Tuning a minibinder against CutA, one swap at a time

The target is the divalent-cation tolerance protein CutA from a candidate division WOR-3 bacterium: MREERFFVVYTTIGEKEEARKIAYHLLRKRLIACANIFPIDSLYWWQGKIEKGREFGLFLKTKGSRYKALEKEVKKVHPYKIPCILAFEIKKGEKNYLHWIKSEVI

The starting design is a 71-residue minibinder: NPLEKIIKRFDKIFEILEEILEILDKLEGEVKNDGESRKEIRELKDMVMYVYDQALLVDKELRRLKSPKRR

Structure prediction before any mutation:
């Protein structure tokens, strides 16, 4: 029997309203069960310089069978040319919480 | 400035679309024993989501124009 894997997918974006709309979109499409949105300070290499700025991070909670669809949809709507889209597999989680993720992601 | 005004108006359009979807969710719950009415509400939600999807693609391009030199 195949077990479901669970992921936290991390992405970042420049404005809170952008983050909120992307999260709402992904929720309506049932690609995620939850989005956590938080302000961040970013430093990163870009075109030979260290860029600095305030951004917003998103933790997107989903199941492994939907990861590729989630990645595709984020790439489709994300305004960055090279968006941060990183998946972290949840190796352990509280059982009822993981069941909830599985039930909300369709 | 004019681009930023357009973006802000578009944000308000998103708020209205979200409100409509949430009202449709409530109506679907109220008619849970009427399969035909629930189907019609789901079809209407699909239509609103299509508009939302198209609006989000436009919003993506507006945001790129606002900040053309960002990653």
């Amino acid at each position: 029997m195949r077990e479901e894997r669970f992921f936290v997918v991390y992405t970042t974006i420049g404005e809170k309203e952008e983050a909120r709309k992307i999260a709402y979109h992904l929720l309506r499409k049932r690609l995620i069960a939850c989005a956590n949105i938080f302000p961040i300070d970013s430093l990163y290499w870009w075109q030979g310089k260290i860029e600095k700025g305030r951004e917003f991070g998103l933790f997107l909670k989903t199941k492994g069978s939907r990861y590729k669809a989630l990645e595709k949809e984020v790439k489709k709507v994300h305004p960055y040319k090279i968006p941060c889209i990183l998946a972290f597999e949840i190796k352990k989680g509280e059982k009822n919480y993981l069941h909830w993720i599985k039930s909300e992601v369709i | 400035n004019p681009l930023e005004k357009i973006i802000k108006r578009f944000d308000k359009i998103f708020e209205i679309l979200e409100e409509i979807l949430e009202i449709l969710d409530k109506l679907e719950g109220e008619v849970k024993n009427d399969g035909e009415s629930r189907k019609e509400i789901r079809e209407l939600k699909d239509m609103v989501m299509y508009v939302y999807d198209q609006a989000l693609l436009v919003d993506k391009e507006l945001r790129r124009l606002k900040s053309p030199k960002r990653r």

The site on the target includes a helical stretch from E17 to K29, another around K76 and V77, the loop from H78 to I82, and a strand surface bearing Y44, W46 and E55. The binder meets it with two helices and a C-terminal tail. All structures and effects on binding described here come from prediction, with none measured in a laboratory. Each step makes one swap in the binder and compares the result with the template, the best design so far.

1. Problem: What does I7R do in the binder's first helix? Solution: The predicted effect is negative. I7 has no steady contact with the target, whereas the arginine forms a salt bridge with target E15. However, binder K66 loses its own bridge to E15, and binder R71 loses contacts with target Y80 and K81. The new pair may simply displace existing ones.

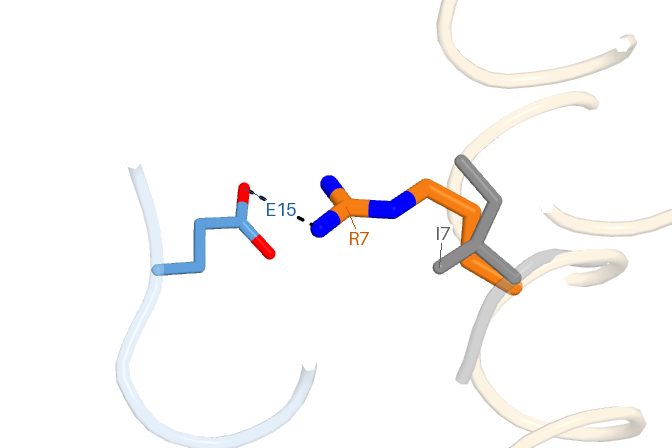
I7R beside target E15, with the old side chain gray, the new one orange and target residues blue. Dashes in these pictures mark polar contacts in a single prediction; only those that persist from model to model count as bonds in the text.

2. Problem: How does D25Y, further along that helix, fare? Solution: It gives a predicted loss. The aspartate pairs with target R28, while the tyrosine only grazes target Y24 and R28. Binder D53 picks up a bridge to R28 but drops its hydrogen bond to target H25. A neutral ring seems a poor substitute for an acid facing this arginine.

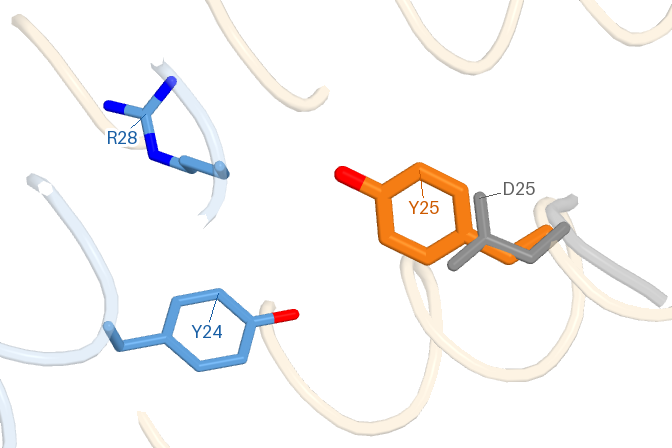
D25Y with target Y24 and R28.

3. Problem: What happens with D59L in the second helix? Solution: The predicted effect is negative. Leucine rests against target K21 but cannot keep the aspartate's salt bridge to it. Among other shifts, binder K66 loses target E15. The lysine probably favors a charged partner at this position.

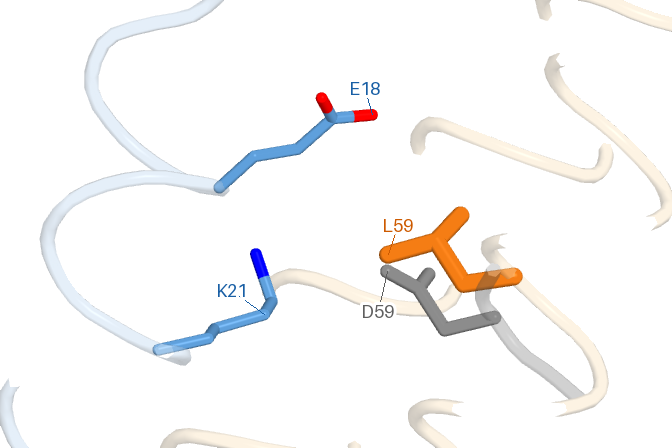
D59L with target E18 and K21.

4. Problem: What comes of reversing a charge with R64E, late in the second helix? Solution: The result is a predicted loss. Arginine both lies against target P79 and hydrogen-bonds to its backbone. Glutamate keeps the packing but has no donor for a backbone carbonyl, which likely accounts for the drop.

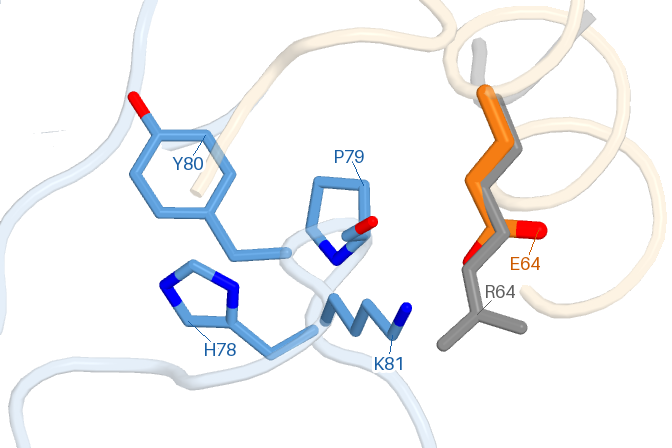
R64E with target H78, P79, Y80 and K81.

5. Problem: How does S67Y, at the start of the tail, affect the design? Solution: This swap brings a predicted gain. Serine makes no lasting contact, but tyrosine reaches target E15, packing against it and forming a hydrogen bond. No other contact is lost, so the ring appears to add interface at little cost. S67Y joins the template.

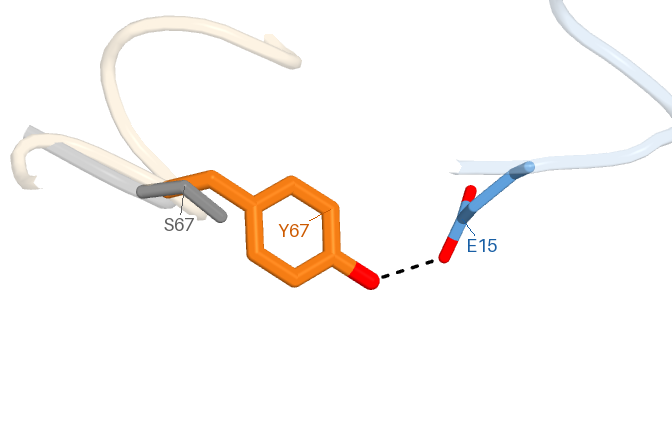
S67Y with target E15.

6. Problem: What does D25R do in the first helix? Solution: The predicted effect is strongly negative. The salt bridge to target R28 disappears, and the new arginine finds no steady partner. Binder L21 also comes off target Y24 and R28, although binder D53 gains a bridge to R28. Both replacements at position 25 remove the acid, and putting a positive charge near R28 plausibly adds to the damage.

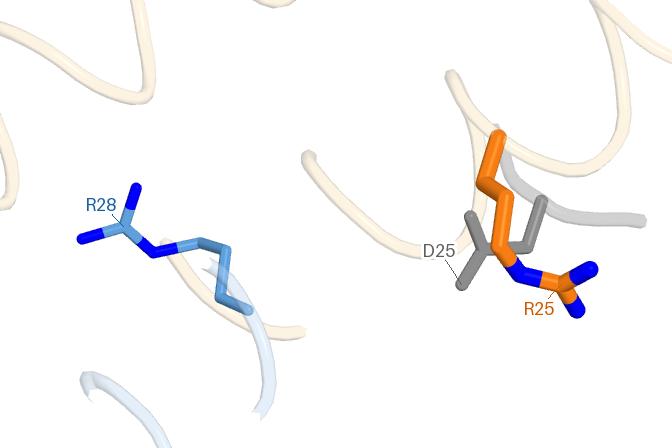
D25R with target R28.

7. Problem: What follows from lengthening a second-helix acid with D53E? Solution: The predicted effect is positive. Aspartate hydrogen-bonds to target H25 and pairs with target K29. Glutamate exchanges the hydrogen bond for packing on H25, keeps K29 and adds a salt bridge to target K76. Reaching both lysines apparently outweighs coming close to the like charge of target E73. D53E is carried forward.

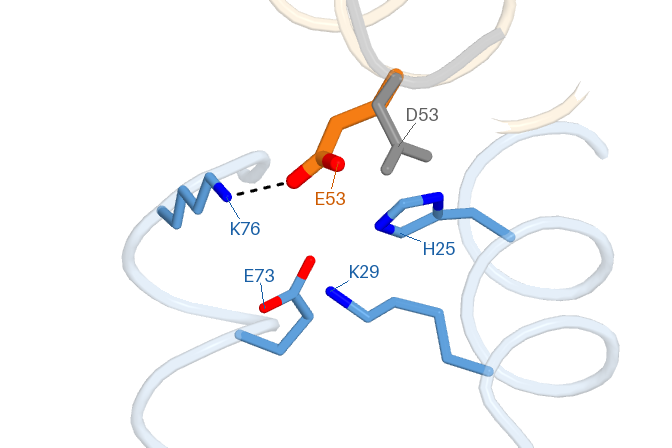
D53E with target H25, K29, E73 and K76.

8. Problem: How does L21F in the first helix compare? Solution: The predicted effect is neutral. Leucine and phenylalanine both sit against target Y24 and R28, and a little extra packing elsewhere makes no clear difference. The spot seems to accept either hydrophobic shape, and the template keeps its leucine.

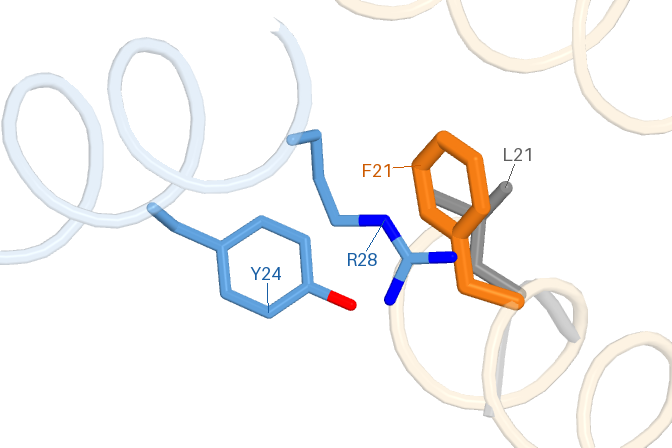
L21F with target Y24 and R28.

9. Problem: What is the effect of R63Y in the second helix? Solution: It yields a predicted gain. Arginine bridges to target E15 and touches target E18, but also sits near the positive charge of target K21. Tyrosine lies against both glutamates without that repulsion. With binder K66 and Y67 already engaging E15, the bridge may be dispensable. R63Y enters the template.

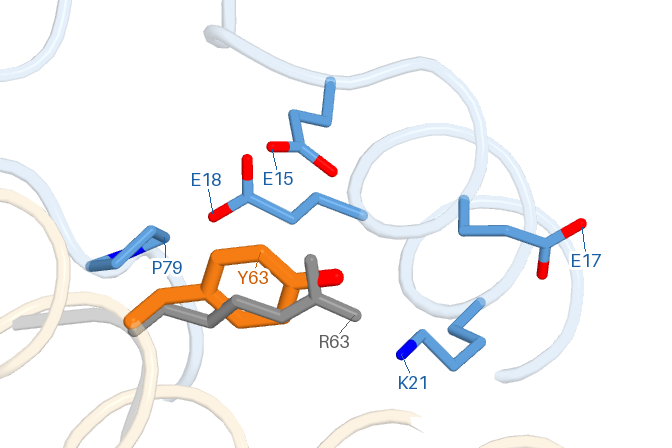
R63Y with target E15, E17, E18, K21 and P79.

10. Problem: What about K66Y, at the end of the second helix? Solution: Here the predicted effect is negative. Lysine forms a salt bridge with target E15, whereas tyrosine has no steady contact at all. Binder R70 also loses its bridge to target E18. Unlike positions 63 and 67, this one apparently does not place a ring where it can pack.

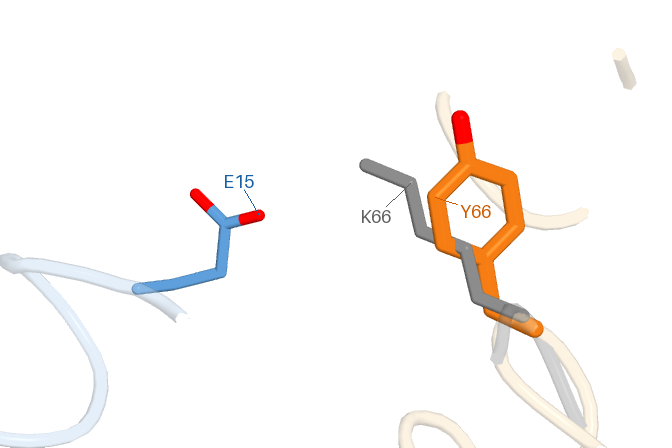
K66Y with target E15.

11. Problem: What does shortening a first-helix acid with E18D do? Solution: It produces a predicted loss. Binder E18 pairs with target R20, packs against target Y24 and makes a backbone hydrogen bond with it. Aspartate keeps only the R20 bridge, and binder Y52 also slips off Y24. The charge is unchanged, so reach is the likely issue.

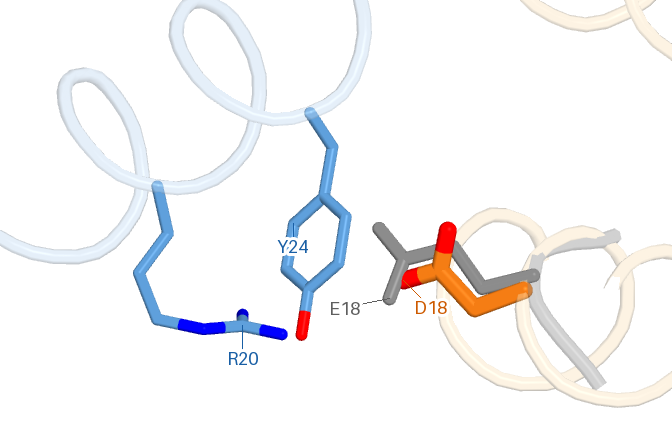
Binder swap E18D with target R20 and Y24.

12. Problem: How does the design respond to K60E in the second helix? Solution: The predicted loss is large. Lysine hydrogen-bonds to the backbone of target K76 and lies against target V77 and P79. The glutamate variant cannot be placed on the target with confidence, so its contacts are unknown. Exposed carbonyls at a helix end generally suit a positive donor, which may explain the sensitivity.

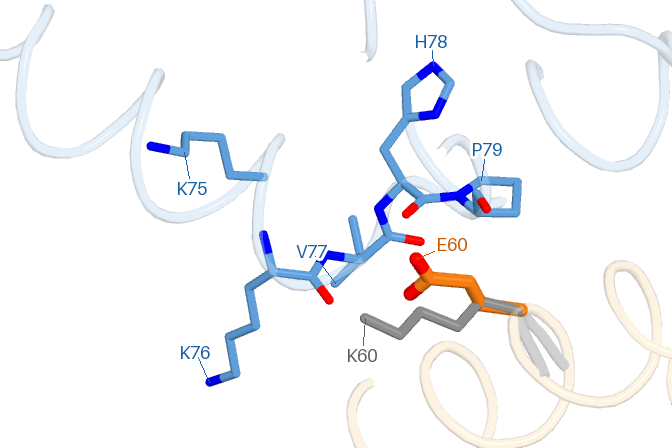
K60E laid onto the earlier design's pose, with target K75, K76, V77, H78 and P79.

13. Problem: What happens when L57F enlarges a second-helix side chain? Solution: The predicted effect is strongly negative. Both residues touch target K76. Binder E53 stops packing on that lysine, and binder R70 loses its bridge to target E18. Crowding by the ring is possible, but the contacts do not explain a drop this large.

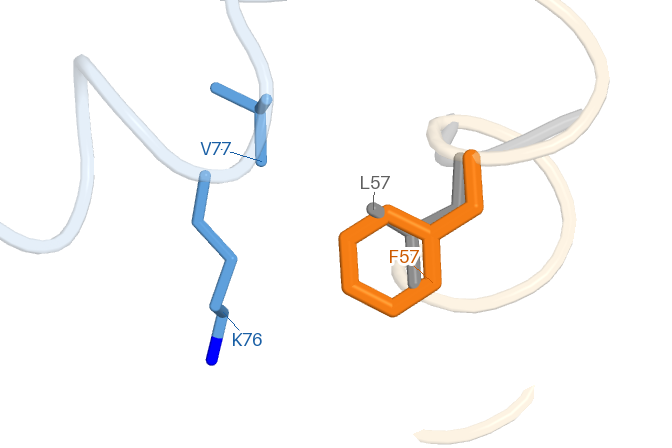
L57F with target K76 and V77.

14. Problem: How does R70E in the tail turn out? Solution: The outcome is a predicted loss. Both side chains lie against target Y80, but the swap exchanges a salt bridge with target E18 for a like-charge approach to target E55. These acidic surroundings probably favor a base.

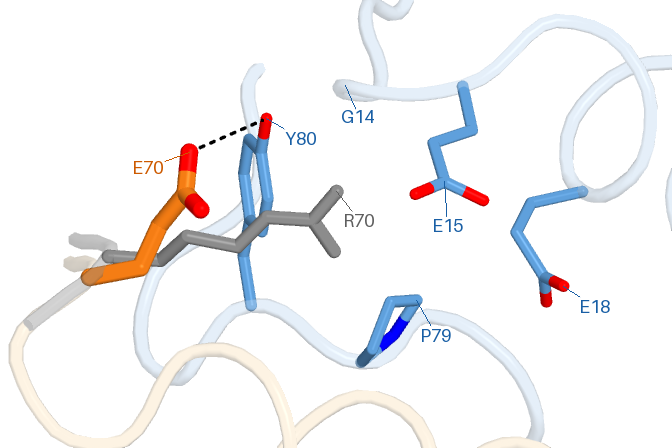
R70E with target G14, E15, E18, P79 and Y80.

15. Problem: What does L56I do in the middle of the second helix? Solution: Its predicted effect is negative. Leucine packs against target H25 and V77, and isoleucine touches those plus target K21 and I22. Meanwhile, binder E53 loses packing on target K76 and binder R70 loses target E18. Branching next to the backbone may disturb the fit, though the cause is unclear. Touching more residues does not guarantee a better design.

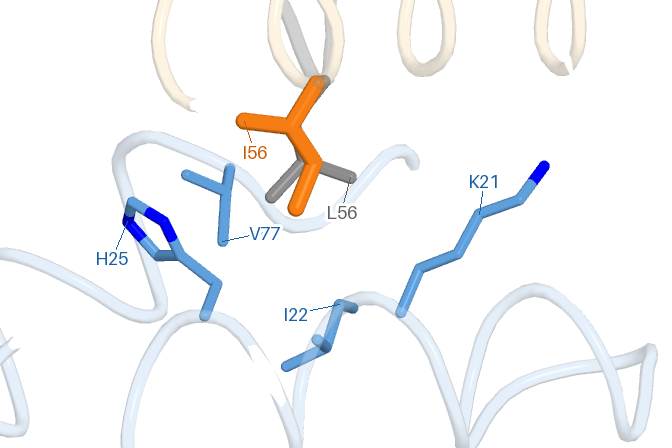
L56I with target K21, I22, H25 and V77.

16. Problem: How does R64N fare in the second helix? Solution: It registers a predicted loss. Asparagine retains the hydrogen bond to the backbone of target P79 but no longer packs against the proline, and the tail loses contacts with target E18 and I82. Glutamate in step 4 keeps only the packing, so this position seems to need both, as arginine provides.

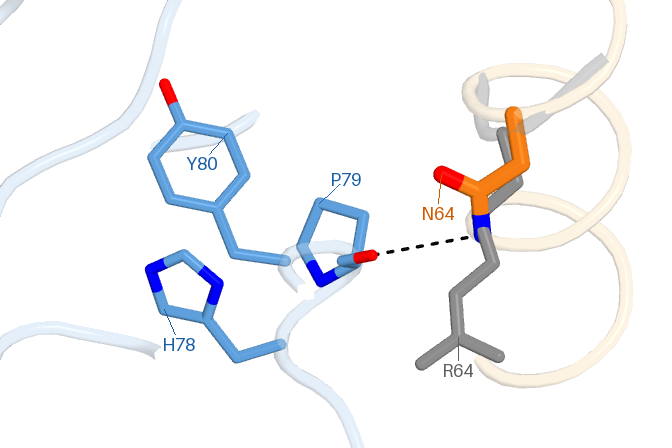
R64N with target H78, P79 and Y80.

17. Problem: What results from E18Y in the first helix? Solution: A large predicted loss follows. Tyrosine still touches target Y24 but gives up the backbone hydrogen bond and the salt bridge to target R20. Together with step 11, this suggests that binder position 18 needs both the charge and the length of glutamate, with charge perhaps mattering more.

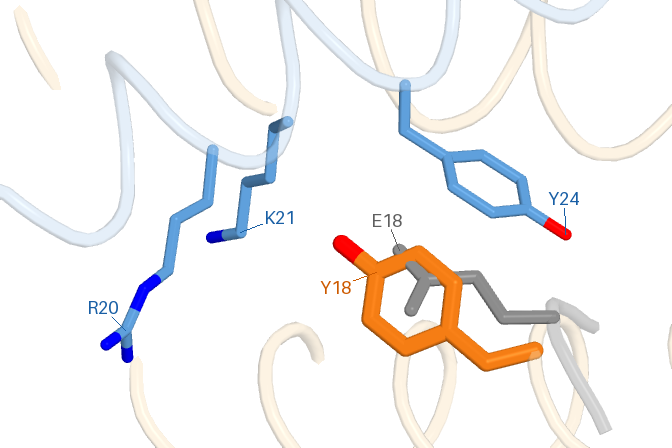
Binder swap E18Y with target R20, K21 and Y24.

18. Problem: What does R71H do at the tip of the tail? Solution: The predicted effect is negative. Arginine lies against target Y44, W46 and Y80, pairs with E55, hydrogen-bonds to T12 and makes backbone hydrogen bonds with K81 and I82. Histidine keeps only the packing on the two tyrosines. Shorter and mostly uncharged, it probably cannot serve both the aromatic rings and the acid.

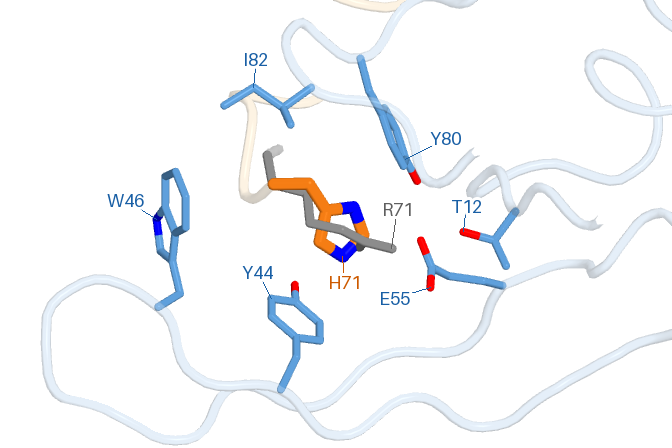
R71H with target T12, Y44, W46, E55, Y80 and I82.

The best design combines D53E, R63Y and S67Y, with a large predicted gain over the start and a confidently modelled interface: NPLEKIIKRFDKIFEILEEILEILDKLEGEVKNDGESRKEIRELKDMVMYVYEQALLVDKELYRLKYPKRR

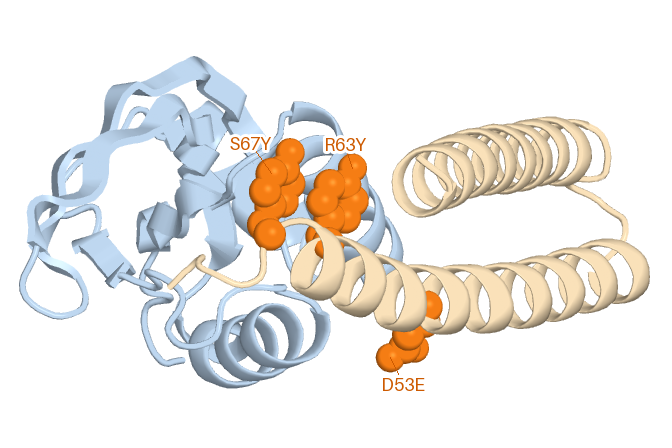
The final complex, with the target pale blue, the binder pale orange and side chains that differ from the start shown as orange spheres.

So what does CutA want from a binder? Along its basic helical face, the predictions favor acids: binder E18 for target R20, D25 for R28, D59 for K21, and E53 for both K29 and K76. At binder positions 18 and 53, glutamate does better than aspartate. Among these charges, the predictions favor leucine at 56 against target H25 and V77 and at 57 against target K76, while position 21 takes leucine or phenylalanine.

Toward the tail, the predictions favor long basic side chains. Binder K60 and R64 bond to the target backbone at K76 and P79, binder K66 and R70 pair with target E15 and E18, and binder R71 meets the target's aromatic cluster and E55. Tyrosines at binder positions 63 and 67 add packing around target E15.

The predictions argue most strongly against reversing the charge at binder positions 25 or 60 and against aromatic rings at 18 or 57. They also discourage shortening the arginines at 64 and 71, or adding a salt bridge that comes at the expense of existing contacts.